# A nanobody against a profilin-5-like protein

The starting design is a nanobody that lies across the strands and neighboring helices of a profilin-5-like protein from Centruroides.

Target sequence: MSWSQYVTRLTNIPVGQGKCIFAAFHNLSDGKCFAQEPSRSPNVSPEEIKCIKRGFNSPGILFTSGVTLKGLRFVYLTSIDNTILARKRNLGCVIIKCPKLHAVLIGIYSCNETVNNVFKQMAEIVESCNYPSI

Starting nanobody: QVQLVESGGGSVQAGGSLRLSCAASGYSSSTNQTAWFRQAPGKGDERVAVINLRTGNTNYADSVKGRFTISQDNAKNTVYLQMNSLKPEDTALYYCASFYRSSPRTLHLNWGQGTQVTVSS

Residues are numbered sequentially along each chain, without an antibody numbering scheme. Every structure and binding outcome here is a computer prediction, not a measurement.

The nanobody's framework residues F37, R47 and W111 gather around target L77, and CDR2 meets target F63. CDR3 runs from the strands, where binder F99 rests on target L77 and T78, to the helix carrying target V115, N116, F119, E124 and E127. Each variant is built on the running best and compared with it.

## CDR3 across the strands and helix

With R to K at position 101, this binder is predicted to grip the target better. Arginine lies against target I80, D81 and F119 and forms a salt bridge with D81. Lysine keeps the bridge and the contacts with I80 and F119, while sitting less snugly against D81. Both offer a hydrocarbon stem and a positive tip, which suits an acid beside nonpolar residues, but the contacts do not explain lysine's advantage. This variant becomes the running best.

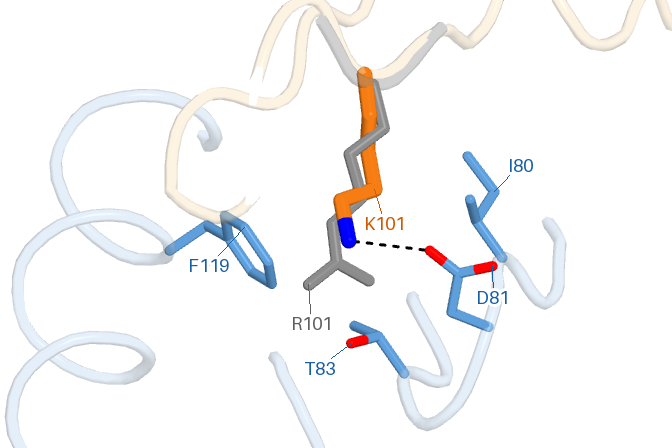
R to K at position 101 beside target I80, D81 and F119, with the old side chain gray, the new one orange and target residues blue. Each close-up shows one of several predicted models, with close polar atoms joined by dashes; the discussion ignores those that don't recur across predictions.

With F to M at position 99, R to E at 105, L to N at 107 and L to M at 109 in place, predicted binding falls sharply. The variant has no reliable placement on the target. In the running best, F99, L107 and L109 cover a largely nonpolar surface, and R105 pairs with target E124 and E127. Glutamate would probably repel those acids, though no single swap can be blamed.

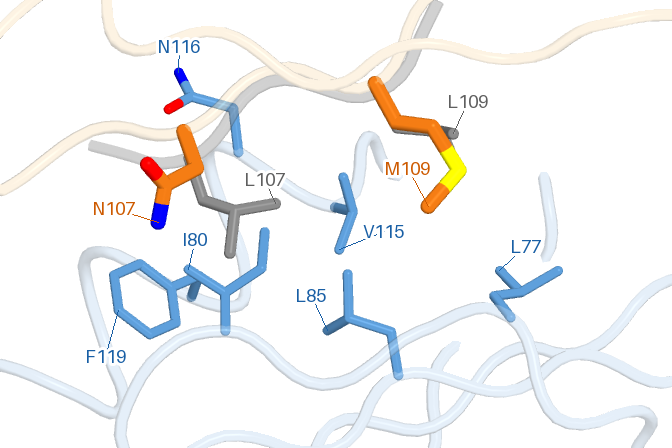
L to N at 107 and L to M at 109, overlaid on the earlier pose near target L85, V115 and F119.

With L to Q at position 107 and H to Y at 108, the modelled complex seems much more loosely bound. Its geometry is too uncertain to read new contacts. Binder L107 sits among target L85, V115 and F119, whereas H108 only grazes target N116. A polar amide in leucine's oily surroundings is the likelier problem, although the swaps are not separated.

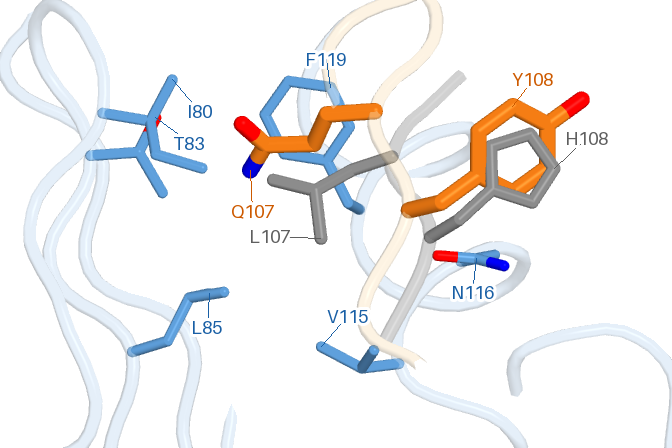
L to Q at 107 and H to Y at 108 near target L85, V115, N116 and F119.

With P to Y at position 104 and T to W at 106, the predicted grip is far worse. Both original residues just brush target F119. The tyrosine finds no lasting partner, the tryptophan leans on target K120, and binder K101 loses its contact with F119. Adding two large rings while removing a proline may reshape the loop.

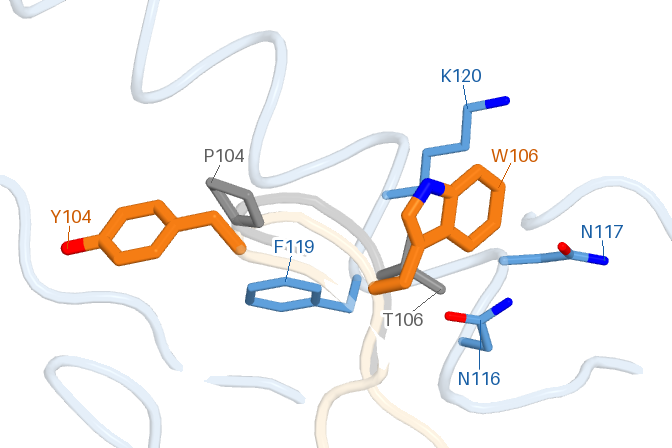
P to Y at 104 and T to W at 106 near target F119 and K120.

With F to E at position 99 alone, computed binding drops steeply. Phenylalanine covers target L77 and T78, and the glutamate variant yields no dependable pose. Trading the ring for a charge probably sacrifices nonpolar contact and puts a carboxylate where it is poorly solvated.

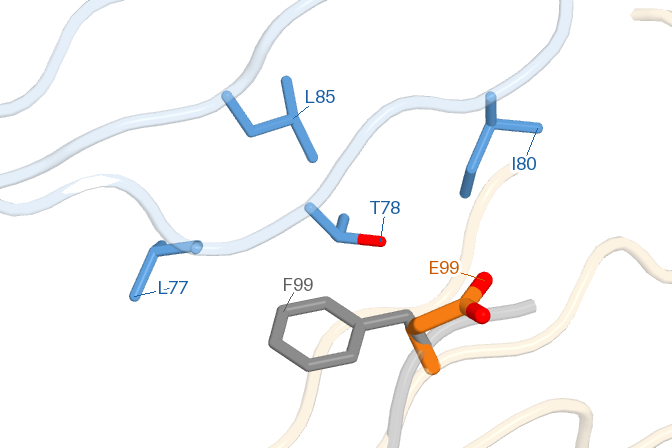
F to E at 99 beside target L77, T78, I80 and L85.

With N to I at position 32, R to H at 105, H to N at 108 and L to V at 109, the complex is predicted to be about as tightly bound. Binder position 32 gives up a faint touch on target I80, and 108 still skims target N116. Histidine at 105 replaces the salt bridges with a hydrogen bond to target E127 and rests against A123 and E124. Valine at 109 keeps target V115 and adds a backbone hydrogen bond to N116. A hydrogen-bonding side chain may therefore serve at 105, unless the other swaps mask a loss. The running best is unchanged.

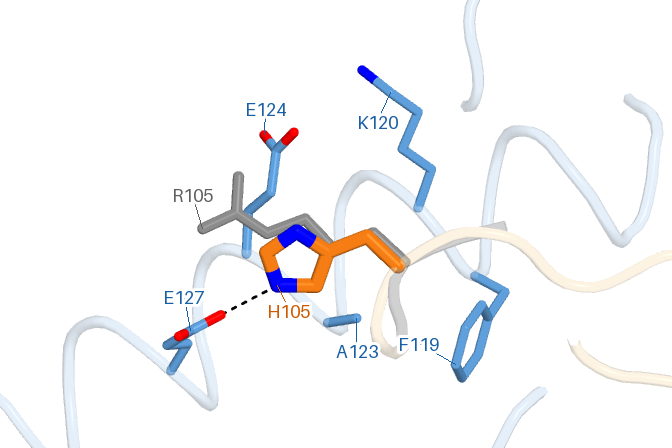
R to H at 105 beside target A123, E124 and E127.

With K to R at position 101 and L to Y at 107, the binder is expected to hold the target far less well. No trustworthy arrangement emerges. Restoring arginine undoes the earlier gain, but the starting design docks with that residue. Suspicion thus falls more on tyrosine, which may be too large for leucine's place among target L85, V115 and F119.

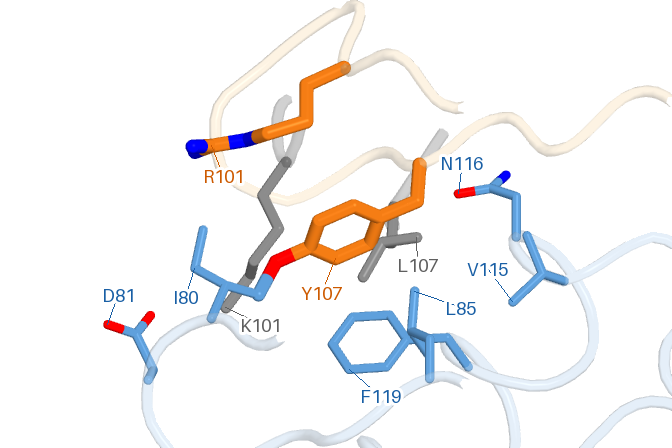
K to R at 101 and L to Y at 107 near target D81, L85, V115 and F119.

With R to G at position 105 and T to A at 106, predicted binding falls a long way. Glycine forfeits the salt bridges to target E124 and E127 and makes only glancing contact with F119 and K120. Alanine brushes F119 much as threonine does. Elsewhere, binder K101 loses F119, and binder Q33 loses a hydrogen bond to the backbone of target S79. Unlike histidine, glycine offers the acids no side chain, and its flexibility may unsettle the loop.

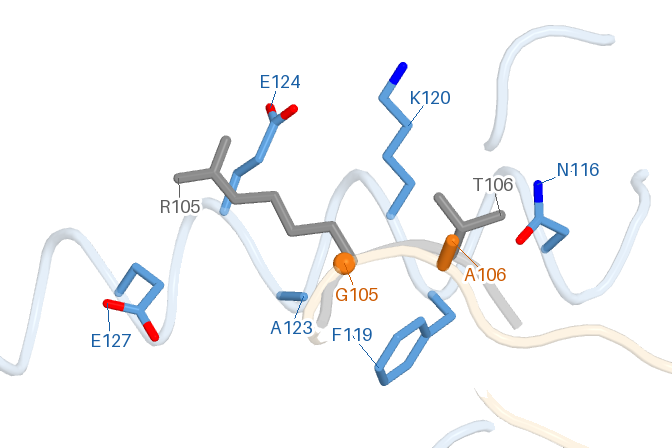
R to G at 105 and T to A at 106 near target F119, K120, E124 and E127.

## CDR2 and the nonpolar surface under CDR3

With N to Y at position 59, F to V at 99, Y to I at 100 and L to S at 107, the computed complex seems far looser. The nanobody cannot be placed with confidence. Binder N59 normally meets target F63, and Y100 grazes target I80. Shrinking both F99 and L107 plausibly strips cover from target L77, L85 and F119, but the individual effects are unknown.

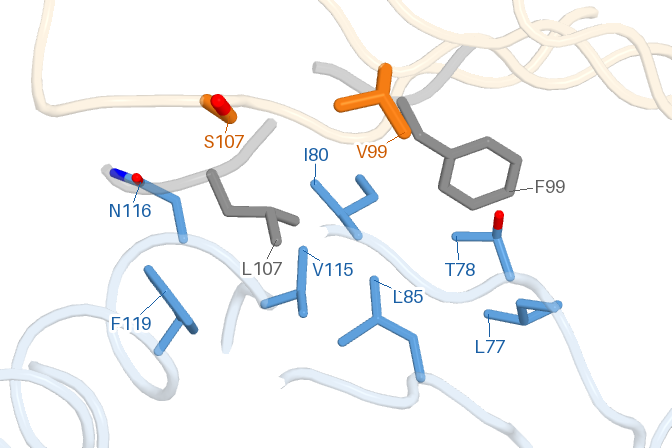
F to V at 99 and L to S at 107, overlaid on the earlier pose near target L77, L85 and F119.

With N to Q at position 59 alone, the predicted grip is about the same. Either amide lies against target F63, so this contact appears to tolerate an extra methylene. The running best keeps asparagine.

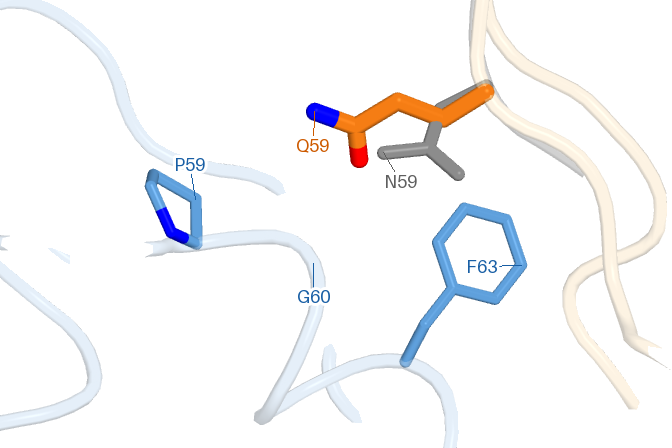
N to Q at 59 near target P59, G60 and F63.

With Y to R at position 100, modelled binding stays roughly level. Tyrosine has only a marginal contact with target I80, and arginine has no persistent one. This side chain seems to contribute little, although both its neighbors in the loop engage the target. The swap is not carried forward.

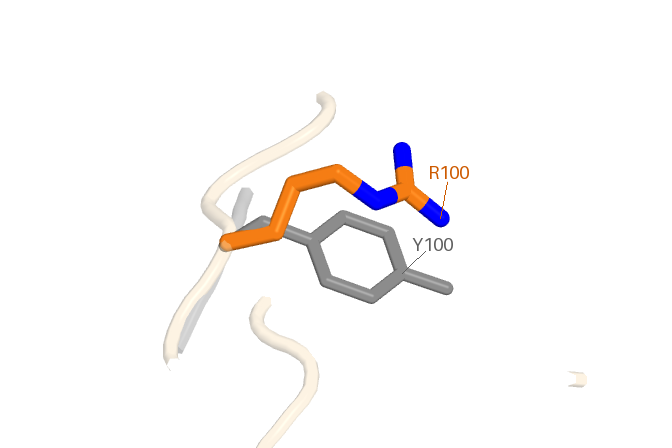
Y to R at 100, with no target residue close enough to be drawn.

With F to Y at position 99, the predicted complex seems much less tightly bound. Phenylalanine contacts target L77 and T78, while tyrosine contacts T78 and I80, leaving L77. The only chemical difference is a hydroxyl, which may be hard to accommodate on this surface. Being aromatic is apparently not enough here.

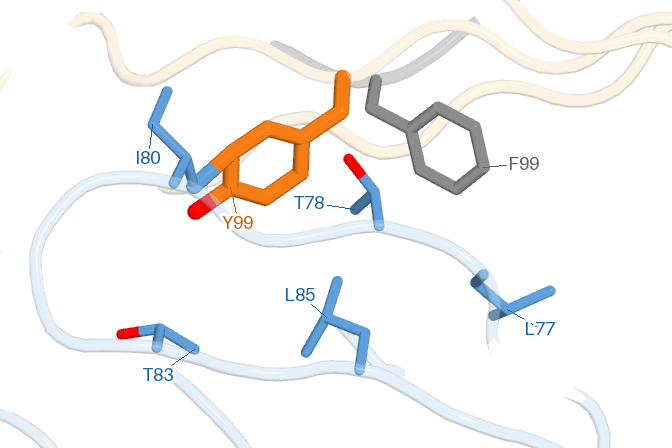
F to Y at 99 beside target L77, T78 and I80.

With L to P at position 107, the binder is predicted to grip far worse. No settled pose is found. Proline is nonpolar, but it probably cannot match leucine's reach toward target L85, V115 and F119, and it restricts the backbone.

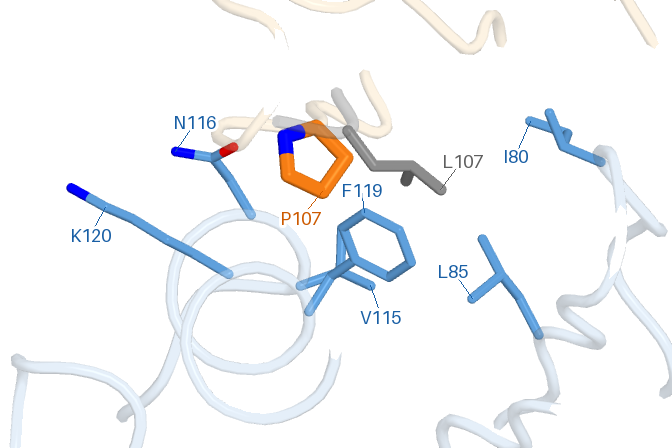
L to P at 107, overlaid on the earlier pose near target L85, V115 and F119.

With V to I at position 50 and S to P at 102, predicted binding rises sharply. Binder V50 lightly touches target F63, and the larger isoleucine extends that light contact to L77 and T78. Neither serine nor proline at 102 holds a target contact, but binder H108 gains a hydrogen bond to target N116. Isoleucine may fill a little space and proline may steady CDR3, yet these modest contact changes do not show which swap matters. Both enter the new running best.

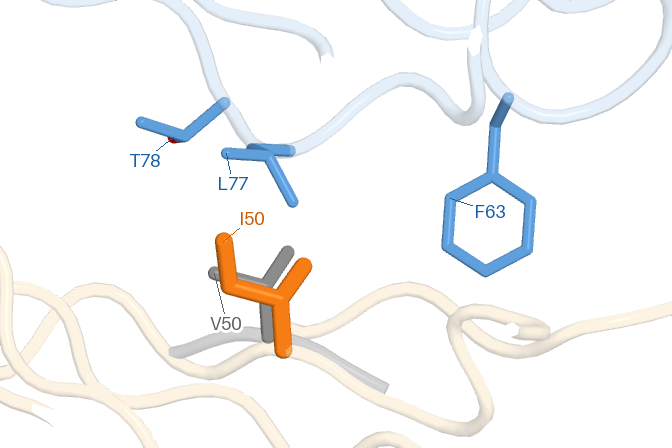
V to I at 50 beside target F63, L77 and T78.

## CDR3 along the F119 helix

With N to Q at position 59, K to R at 101, R to V at 105 and L to I at 107, the modelled complex seems far more loosely bound. Glutamine still meets target F63, and arginine preserves lysine's contacts, including the bridge to target D81. Isoleucine retains target L85 and F119 and adds a backbone hydrogen bond to N116. Valine rests on target A123 and E124 but cannot form the salt bridges to E124 and E127. That loss, together with the return to arginine at 101, is a plausible explanation.

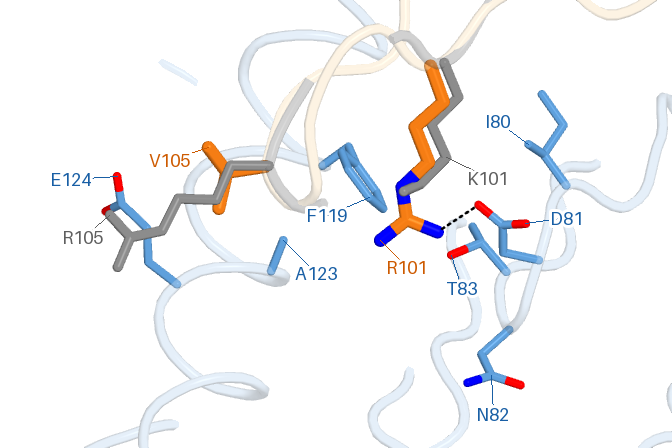
K to R at 101 and R to V at 105 near target D81, F119, A123 and E124.

With F to L at position 99 and L to W at 107, the expected grip is much worse. The prediction gives no credible docking. In the running best, binder F99 spans target L77, T78, I80 and L85, while L107 meets L85 and F119. Both replacements are hydrophobic, which suggests that shape matters too: leucine may underfill one site, or tryptophan may crowd the other.

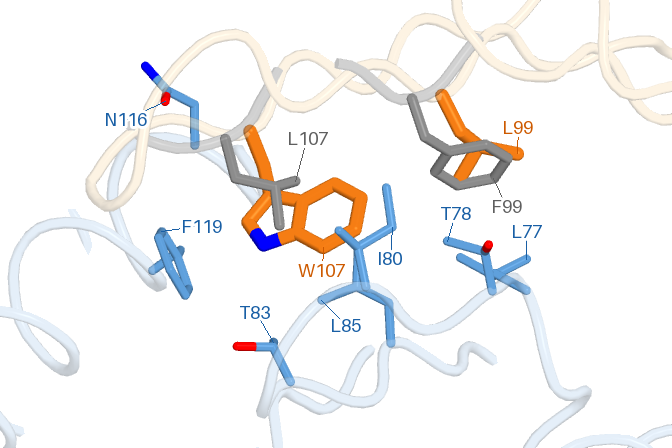
F to L at 99 and L to W at 107 near target L77, L85 and F119.

With T to S at position 106, L to I at 107, H to Y at 108 and L to I at 109, predicted binding rises. Serine skims target N116 as well as F119. Isoleucine at 107 keeps F119, trades target L85 for T83, and hydrogen bonds through its backbone to N116, including that residue's own backbone. Tyrosine preserves histidine's hydrogen bond to N116 and also lies against it. Isoleucine at 109 keeps target V115 and picks up L85, while losing its backbone bond to N116.

Elsewhere, binder F99 loses target L85, and binder D45 loses its salt bridge to target R87. A closer fit around N116 may outweigh these losses, though no swap can be credited alone. Isoleucine at 107 and tyrosine at 108 each appear in an earlier weaker variant, a reminder that a combined result does not judge each part. All four swaps are kept.

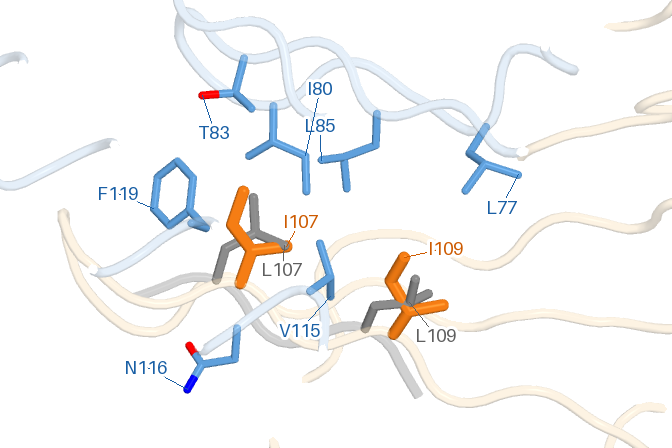
L to I at 107 and at 109 near target T83, L85, V115, N116 and F119.

## What the target wants from a binder

This last variant is the overall best, with a confidently modelled interface and far better predicted binding than the start. It carries I50, K101, P102, S106, I107, Y108 and I109.

Final nanobody: QVQLVESGGGSVQAGGSLRLSCAASGYSSSTNQTAWFRQAPGKGDERVAIINLRTGNTNYADSVKGRFTISQDNAKNTVYLQMNSLKPEDTALYYCASFYKPSPRSIYINWGQGTQVTVSS

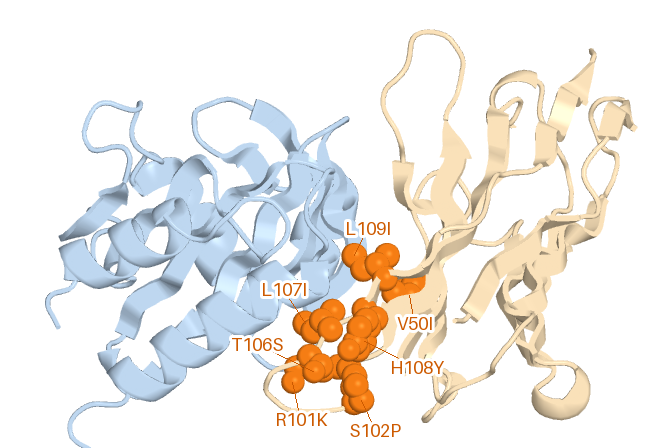
The whole final complex, with the target pale blue, the binder pale orange and side chains that differ from the start as orange spheres.

The predictions favor closely fitted nonpolar side chains in the middle of the interface: phenylalanine at binder position 99 over target L77 and T78, leucine or isoleucine at 107 against target F119, and a branched aliphatic residue at 109 against target V115. Binder F37, R47 and W111 also contact target L77, though their importance is untested.

Around this center, the predictions favor polar partners: lysine over arginine at 101 for target D81, arginine or perhaps histidine at 105 for target E124 and E127, and hydrogen bonds from 107 and 108 to target N116. Isoleucine at 50 and proline at 102 are favored as a pair, while 59 accepts glutamine and 100 accepts arginine.

The clearest swaps to avoid are glutamate or tyrosine at 99 and proline at 107. On evidence from combined swaps, the predictions also disfavor polar or large aromatic residues at 107, large rings at 104 and 106 together, and side chains at 105 that cannot donate a hydrogen bond to the target's acids.